# Mutational analysis of an antibody Fv against adenosylcobinamide kinase

A tryptophan, with its broad indole ring, marks a largely helical site on adenosylcobinamide kinase from Bacillaceae, where lysine and arginine side chains lie among nonpolar ones. The binder is an antibody Fv. All structures and binding outcomes here come from computation, not experiment.

Target sequence: MNIRERIVVFEGLEAAIRRIPDVAHWKRMFRIWHEWEQQGAGRTVVWIGSDITQGIVPVEKEERLWRDVTGWCYQQLAQLCDRVDRVWCGLAERMK

Starting Fv: VH: EVQLQQSGPELVKPGASVKISCKASGYDFTGSTMNWVKQSHGKSLEWIGDILPDIDLPSYNQKFKARATLTVDKSSSTAYMELRSLTSEDSAVYYCVKDANTPGSYGQLDVWGTGTTVTVSS VL: DIVMTQSPASLAVSLGQRATISCRASKSLSAGSVVSVHWYQQKPGQPPKLLIYLASNLASGVPVRFSGSGSGTDFTLNIHPVEEEDVATYYCQHFTLFSYTFGSGTKLEIK

Numbering is sequential along each chain. Binder residues are labelled heavy or light, and all others belong to the target. Each variant is made from, and compared with, the template: the best design so far, initially the starting Fv.

## Heavy Y106->E and light A31->Y

Heavy Y106 in CDR-H3 rests against target V23 and W72, and light A31 in CDR-L1 against Q75. With both mutations in place, predicted binding falls steeply. No reliable pose emerges. A carboxylate may suit this nonpolar patch poorly, or the added tyrosine may crowd the interface.

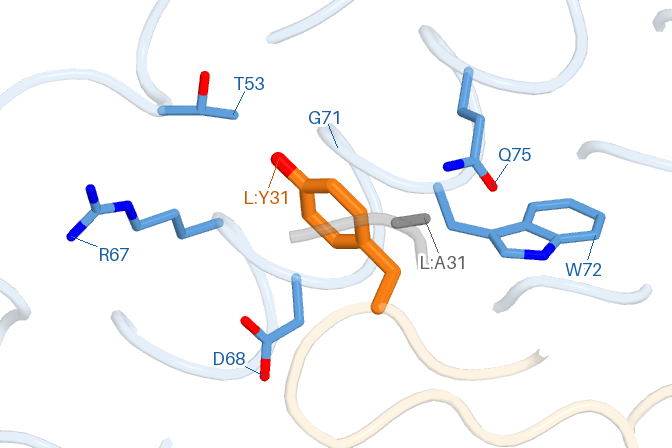
Light A31->Y near target D68, W72 and Q75, with the old side chain gray, the new one orange and target residues blue. The close-ups each come from a single predicted structure, whose polar contacts are dashed; the description keeps to bonds found in a majority of the models.

## Heavy Y106->L and light S33->N

Heavy Y106 covers V23 and W72, while light S33 hydrogen-bonds to D68. The effect on predicted binding is strongly negative. Leucine keeps the tyrosine's partners, but asparagine only grazes D68. Loss of the ring or of the hydrogen bond could be responsible.

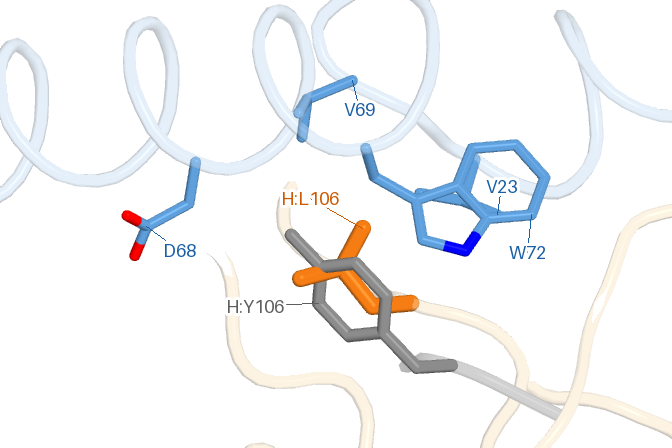
Heavy Y106->L with target V23, D68, V69 and W72.

## Heavy T33->P, light S30->T and light F98->M

Heavy T33 brushes K27, light S30 forms a backbone hydrogen bond with Q75, and light F98 in CDR-L3 lies against R31, H34 and L80. For this binder, the combination greatly hinders predicted binding. The complex cannot be modelled with confidence, so contacts offer no explanation.

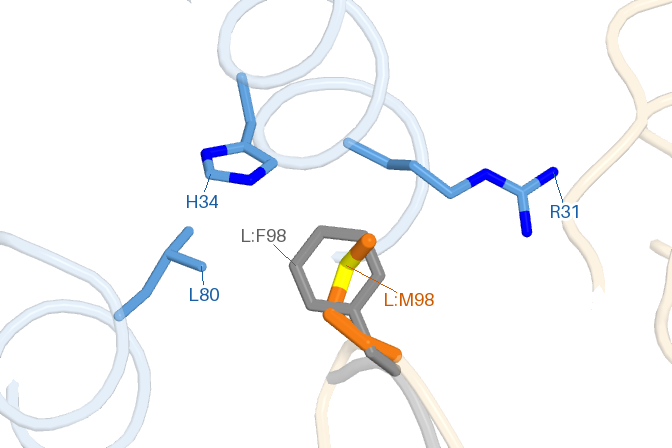
Light F98->M with target R31, H34 and L80.

## Heavy Y106->F and light F98->S

Heavy Y106 meets V23 and W72, and light F98 spans R31, H34 and L80. Introduced together, the mutations are a setback for predicted binding. Heavy F106 additionally reaches D68 and V69, whereas light S98 scarcely reaches even R31. The lost light-chain ring is the likelier cost.

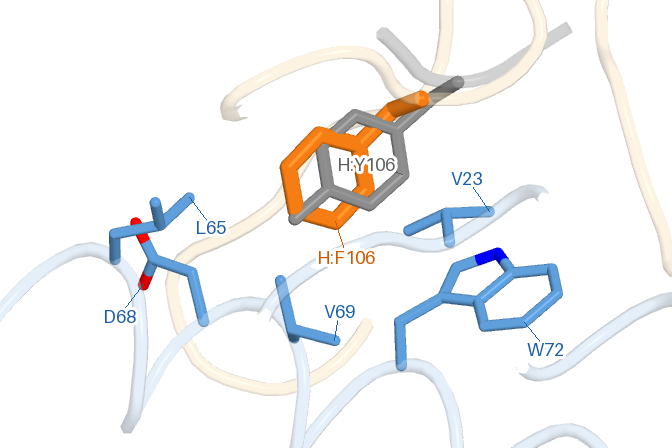
Heavy Y106->F with target V23, L65, D68, V69 and W72.

## Heavy D50->S and heavy S59->T

In CDR-H2, heavy D50 forms salt bridges with K27 and R31, and heavy S59 skirts R31. With this pair in place, computed binding drops sharply. No dependable pose results, plausibly because serine cannot offset the two positive charges.

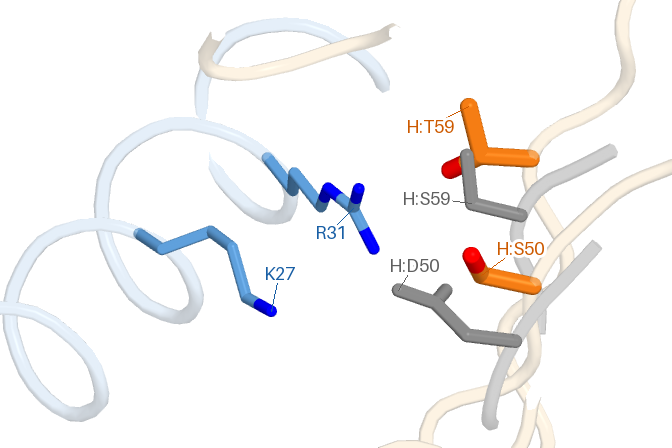
Heavy D50->S and heavy S59->T with target K27 and R31.

## Heavy D50->E, light L97->F and light Y100->K

Heavy D50 pairs with K27 and R31. Light L97 contacts K27, F30 and Q76, with backbone hydrogen bonds to R31 and Q76, and light Y100 hydrogen-bonds to K27. The net effect on predicted binding is neutral.

Glutamate preserves both salt bridges, and phenylalanine extends to V23, W26, W72 and C73 but loses the R31 bond. Light K100 puts a like charge beside K27. Added burial may balance that repulsion.

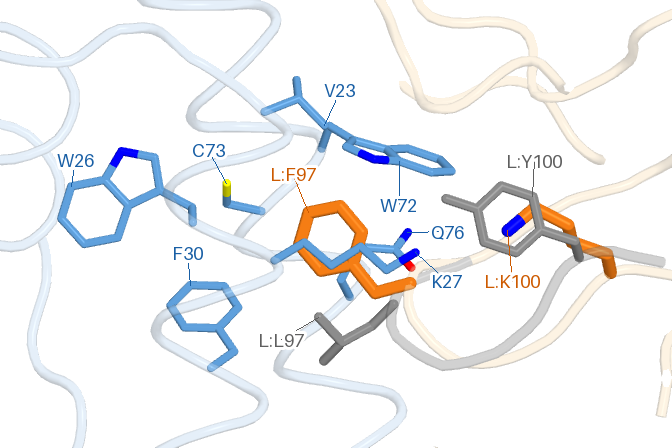
Light L97->F and light Y100->K with target V23, W26, K27, F30, W72 and Q76.

## Heavy L52->M and heavy Y106->F

Heavy L52 in CDR-H2 leans on R28, and heavy Y106 on V23 and W72. For this binder, the pair helps predicted binding and becomes the template.

Flexible methionine lies along K27, R28 and R31, whose long side chains offer nonpolar stems. Phenylalanine again adds D68 and V69, and heavy T33 gains a hydrogen bond to K27. Closer packing probably contributes, although neither mutation is tested alone.

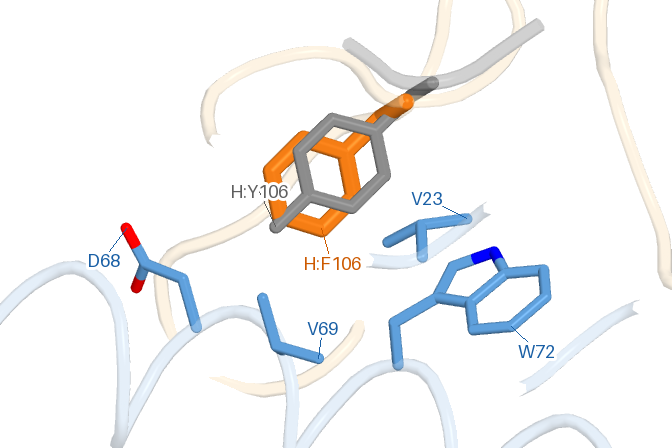
Heavy Y106->F with target V23, D68, V69 and W72.

## Light V34->I and light S36->I

In CDR-L1, light V34 sits against D68, and light S36 has no persistent partner. Introduced together, the isoleucines are a neutral change for predicted binding. Light I34 keeps D68 and light I36 reaches W72, but light A31 leaves Q75, perhaps cancelling the gain.

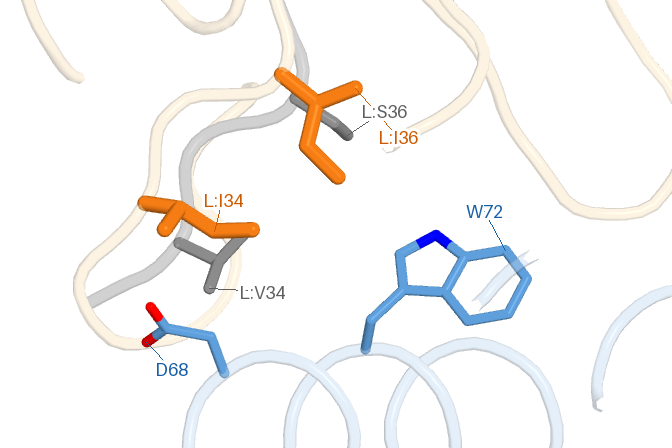
Light V34->I and light S36->I with target D68 and W72.

## Heavy D50->T, heavy S105->N and light L97->I

In this template heavy D50 pairs with R31, heavy S105 grazes V23, and light L97 nestles among K27, F30, R31 and Q76. With all three replaced, predicted binding falls markedly. The pose is too uncertain to interpret, but removal of the heavy 50 carboxylate is again a suspect.

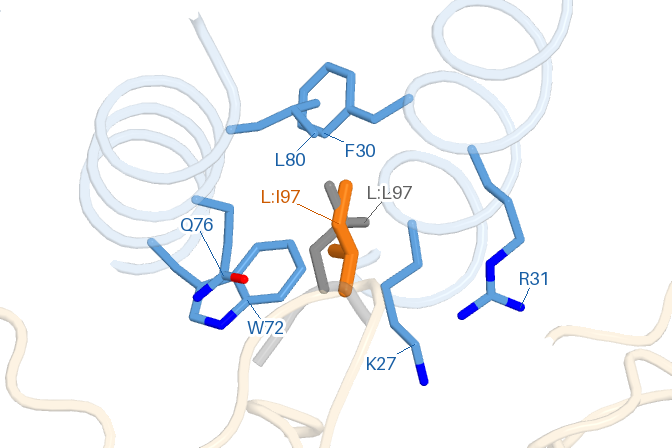
Light L97->I with target K27, F30, R31, W72, Q76 and L80.

## Light S28->D, light F95->L and light T96->R

Light S28 makes no lasting contact, light F95 lies across V23, K27 and W72, and light T96 brushes W72 and Q76. The effect on computed binding is negative. Leucine retains only a glancing W72 contact, neither new charge finds a salt bridge, and heavy T33 loses its K27 bond. The smaller side chain at light 95 probably leaves space unfilled.

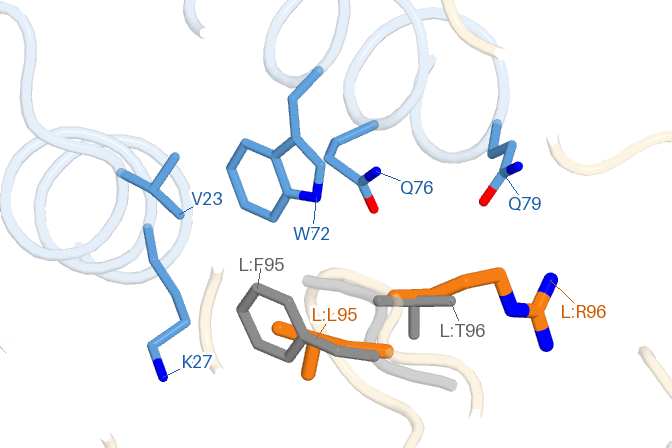
Light F95->L and light T96->R with target V23, K27, W72, Q76 and Q79.

## Heavy D50->Y, light L97->V and light F98->D

All three original residues engage R31: heavy D50 by a salt bridge, light L97 and light F98 by packing. For this binder, the set severely hinders predicted binding. The pose shifts, heavy Y50 meets K27 instead, light V97 loses the backbone bond to R31, and light D98 hardly reaches R31 or L80. Losing both a charge pair and a ring is a likely cause.

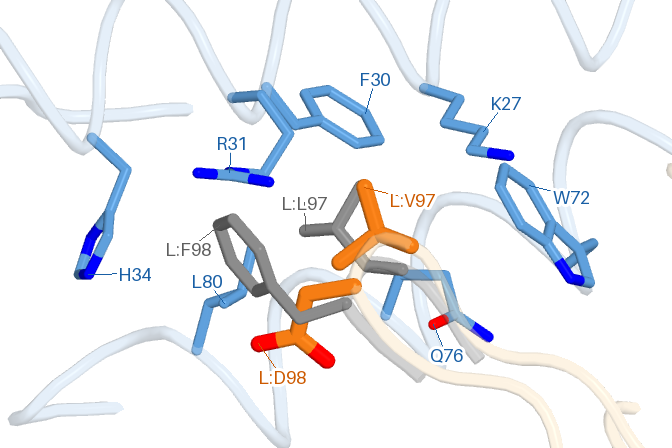
Light L97->V and light F98->D with target K27, F30, R31, H34, Q76 and L80.

## Heavy P103->I, light S36->I and light T96->E

Heavy P103 in CDR-H3 skims P21 and L65, light S36 has no stable contact, and light T96 skims W72 and Q76. Introduced together, the mutations are an improvement for predicted binding, and all three enter the template.

Heavy I103 settles against D22 and L65, while light I36 and light E96 remain peripheral. Light A31 moves from Q75 to W72, and light S33 adds a backbone hydrogen bond to D68. The new heavy-chain packing is a plausible contributor, but is not isolated.

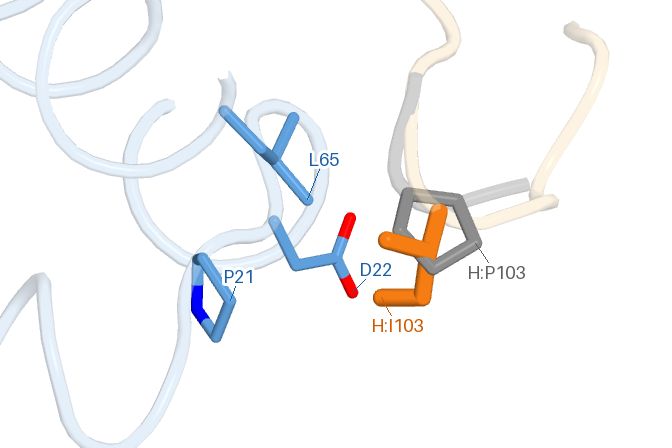
Heavy P103->I with target P21, D22 and L65.

## Heavy L57->F and heavy S59->D

Heavy L57 in CDR-H2 covers R31 and I32, and heavy S59 lies at the fringe of R31. With both mutations in place, predicted binding stays level. Phenylalanine adds E35 and aspartate forms a salt bridge with R31. These extra contacts do not explain the lack of gain.

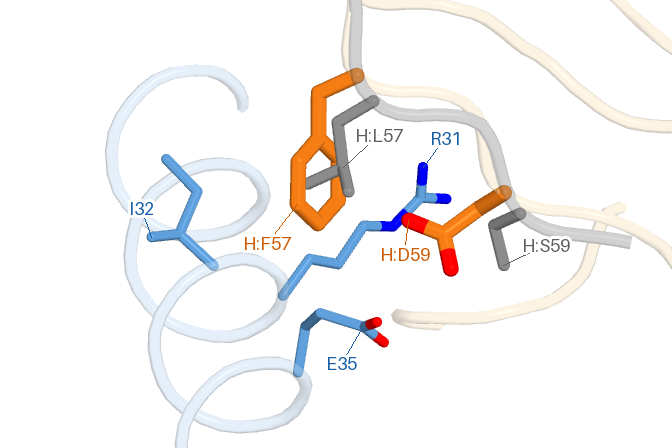
Heavy L57->F and heavy S59->D with target R31, I32 and E35.

## Heavy L57->I, heavy I103->A and light S33->Y

Heavy L57 contacts R31 and I32, heavy I103 contacts D22 and L65, and light S33 hydrogen-bonds to D68. The effect on predicted binding is heavily negative. Both heavy-chain replacements make only faint contact, and light Y33 lies against Q75 and Q79 instead of D68. Several losses probably accumulate.

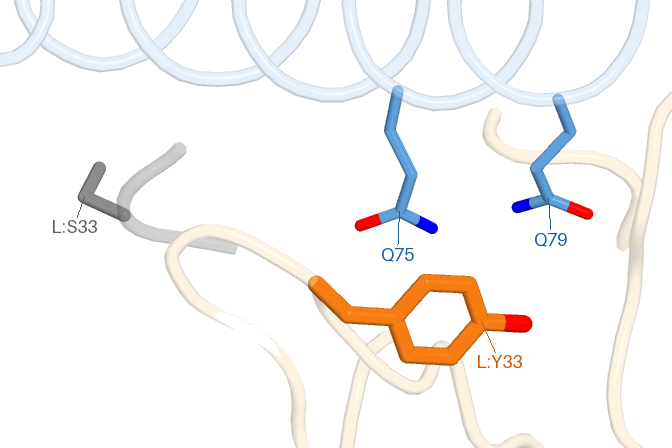
Light S33->Y with target Q75 and Q79, the earlier binder superposed on the new pose.

## Heavy D54->S, heavy S59->Y and heavy F106->L

Heavy D54 forms a salt bridge with R28, heavy S59 grazes R31, and heavy F106 spans V23, D68, V69 and W72. For this binder, the combination substantially hinders computed binding. Serine forfeits the salt bridge and leucine gives up D68 and V69. Tyrosine's new packing against R31 apparently cannot compensate.

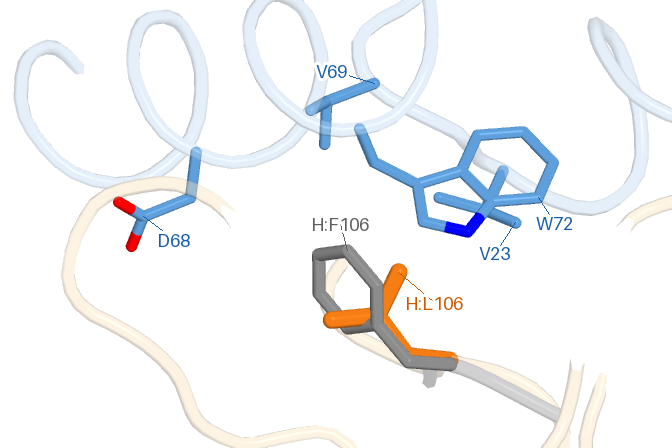
Heavy F106->L with target V23, D68, V69 and W72.

## Light E96->S and light Y100->T

Light E96 lies loosely beside Q76 and Q79, and light Y100 hydrogen-bonds to K27. Introduced together, the mutations are a setback for predicted binding. Serine remains marginal, and threonine seems too short to reach K27. Heavy L57 and heavy I103 also lose I32 and L65, respectively, suggesting wider loosening.

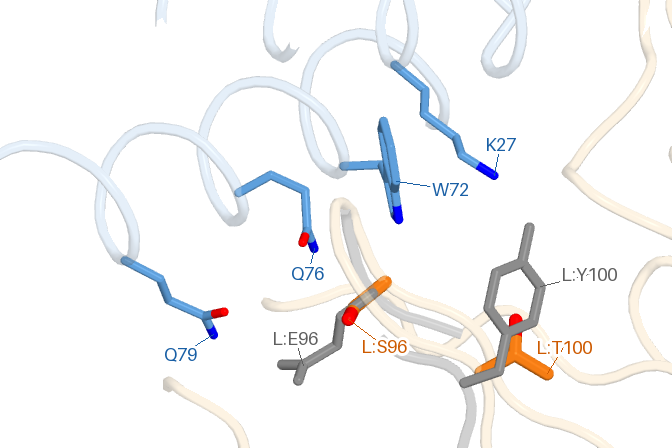
Light E96->S and light Y100->T with target K27, W72, Q76 and Q79.

## Heavy L57->N and heavy I103->F

Heavy L57 rests on R31 and I32, and heavy I103 on D22 and L65. With this pair in place, predicted binding falls. Asparagine trades its packing for a hydrogen bond to E35, while phenylalanine keeps L65 and exchanges D22 for P21. Uncovering I32 may cost more than the hydrogen bond returns.

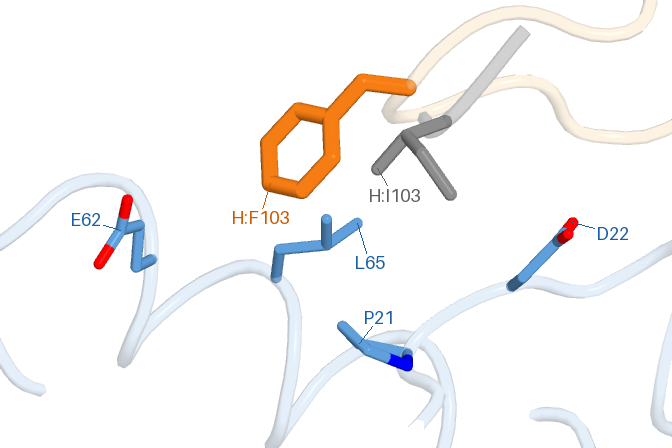
Heavy I103->F with target P21, D22, E62 and L65.

## Light F95->L and light Y100->H

Both original rings meet K27, light F95 by packing that extends to V23 and W72, and light Y100 by a hydrogen bond. The effect on predicted binding is strongly negative. Leucine keeps only W72, histidine scarcely reaches K27, and heavy T33 loses its bond to that lysine. Stripping K27 of partners probably outweighs new CDR-H3 contacts with V23 and L65.

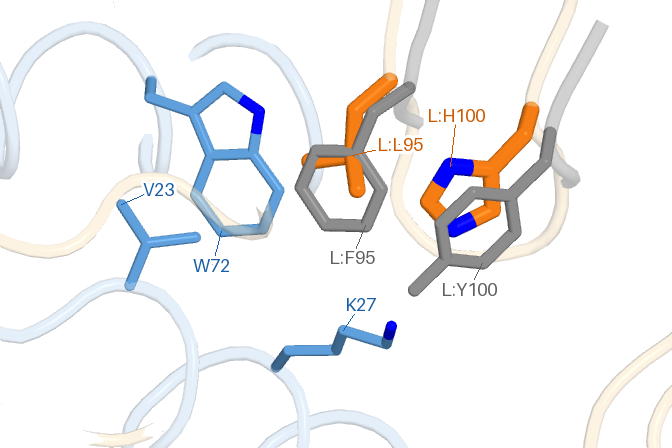
Light F95->L and light Y100->H with target V23, K27 and W72.

## The resulting design

The best design carries heavy L52->M, P103->I and Y106->F with light S36->I and T96->E. Its interface is modelled with confidence, and its predicted binding far exceeds that of the starting Fv.

Final Fv: VH: EVQLQQSGPELVKPGASVKISCKASGYDFTGSTMNWVKQSHGKSLEWIGDIMPDIDLPSYNQKFKARATLTVDKSSSTAYMELRSLTSEDSAVYYCVKDANTIGSFGQLDVWGTGTTVTVSS VL: DIVMTQSPASLAVSLGQRATISCRASKSLSAGSVVIVHWYQQKPGQPPKLLIYLASNLASGVPVRFSGSGSGTDFTLNIHPVEEEDVATYYCQHFELFSYTFGSGTKLEIK

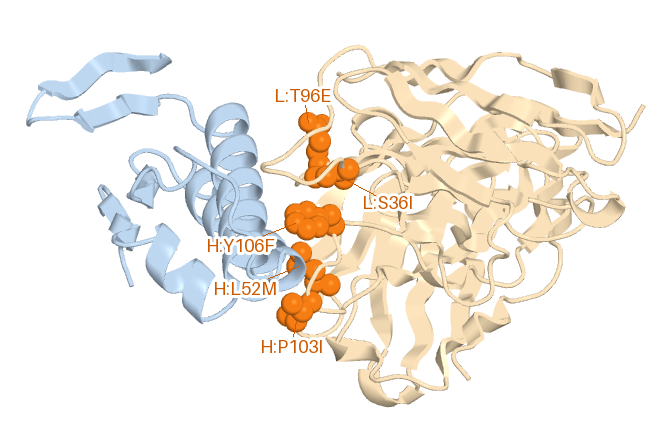
The whole final complex, with the target pale blue, the binder pale orange and side chains that differ from the start as orange spheres.

## What the predictions favor

Because mutations are always combined, preferences at single positions are inferences. Against the basic K27, R28 and R31, the predictions favor carboxylates at heavy 50, 54 and 99, although the last is never varied. Aspartate or glutamate appears to serve at heavy 50. Hydrogen-bonding partners for K27 at heavy T33 and light Y100, and methionine at heavy 52 along the charged side chains, complete this region.

Around V23 and W72, they favor aromatic rings at heavy 106 and light 95. Elsewhere they favor phenylalanine at light 98 against H34 and L80, leucine or phenylalanine at light 97 near F30 and at heavy 57 over I32, isoleucine at heavy 103 against L65, and serine at light 33 to hydrogen-bond with D68.

The changes to avoid are neutralizing heavy 50 or 54, replacing the packing rings with leucine or small polar residues, and enlarging light 33. Additional contacts alone, such as a further salt bridge to R31, do not ensure better predicted binding.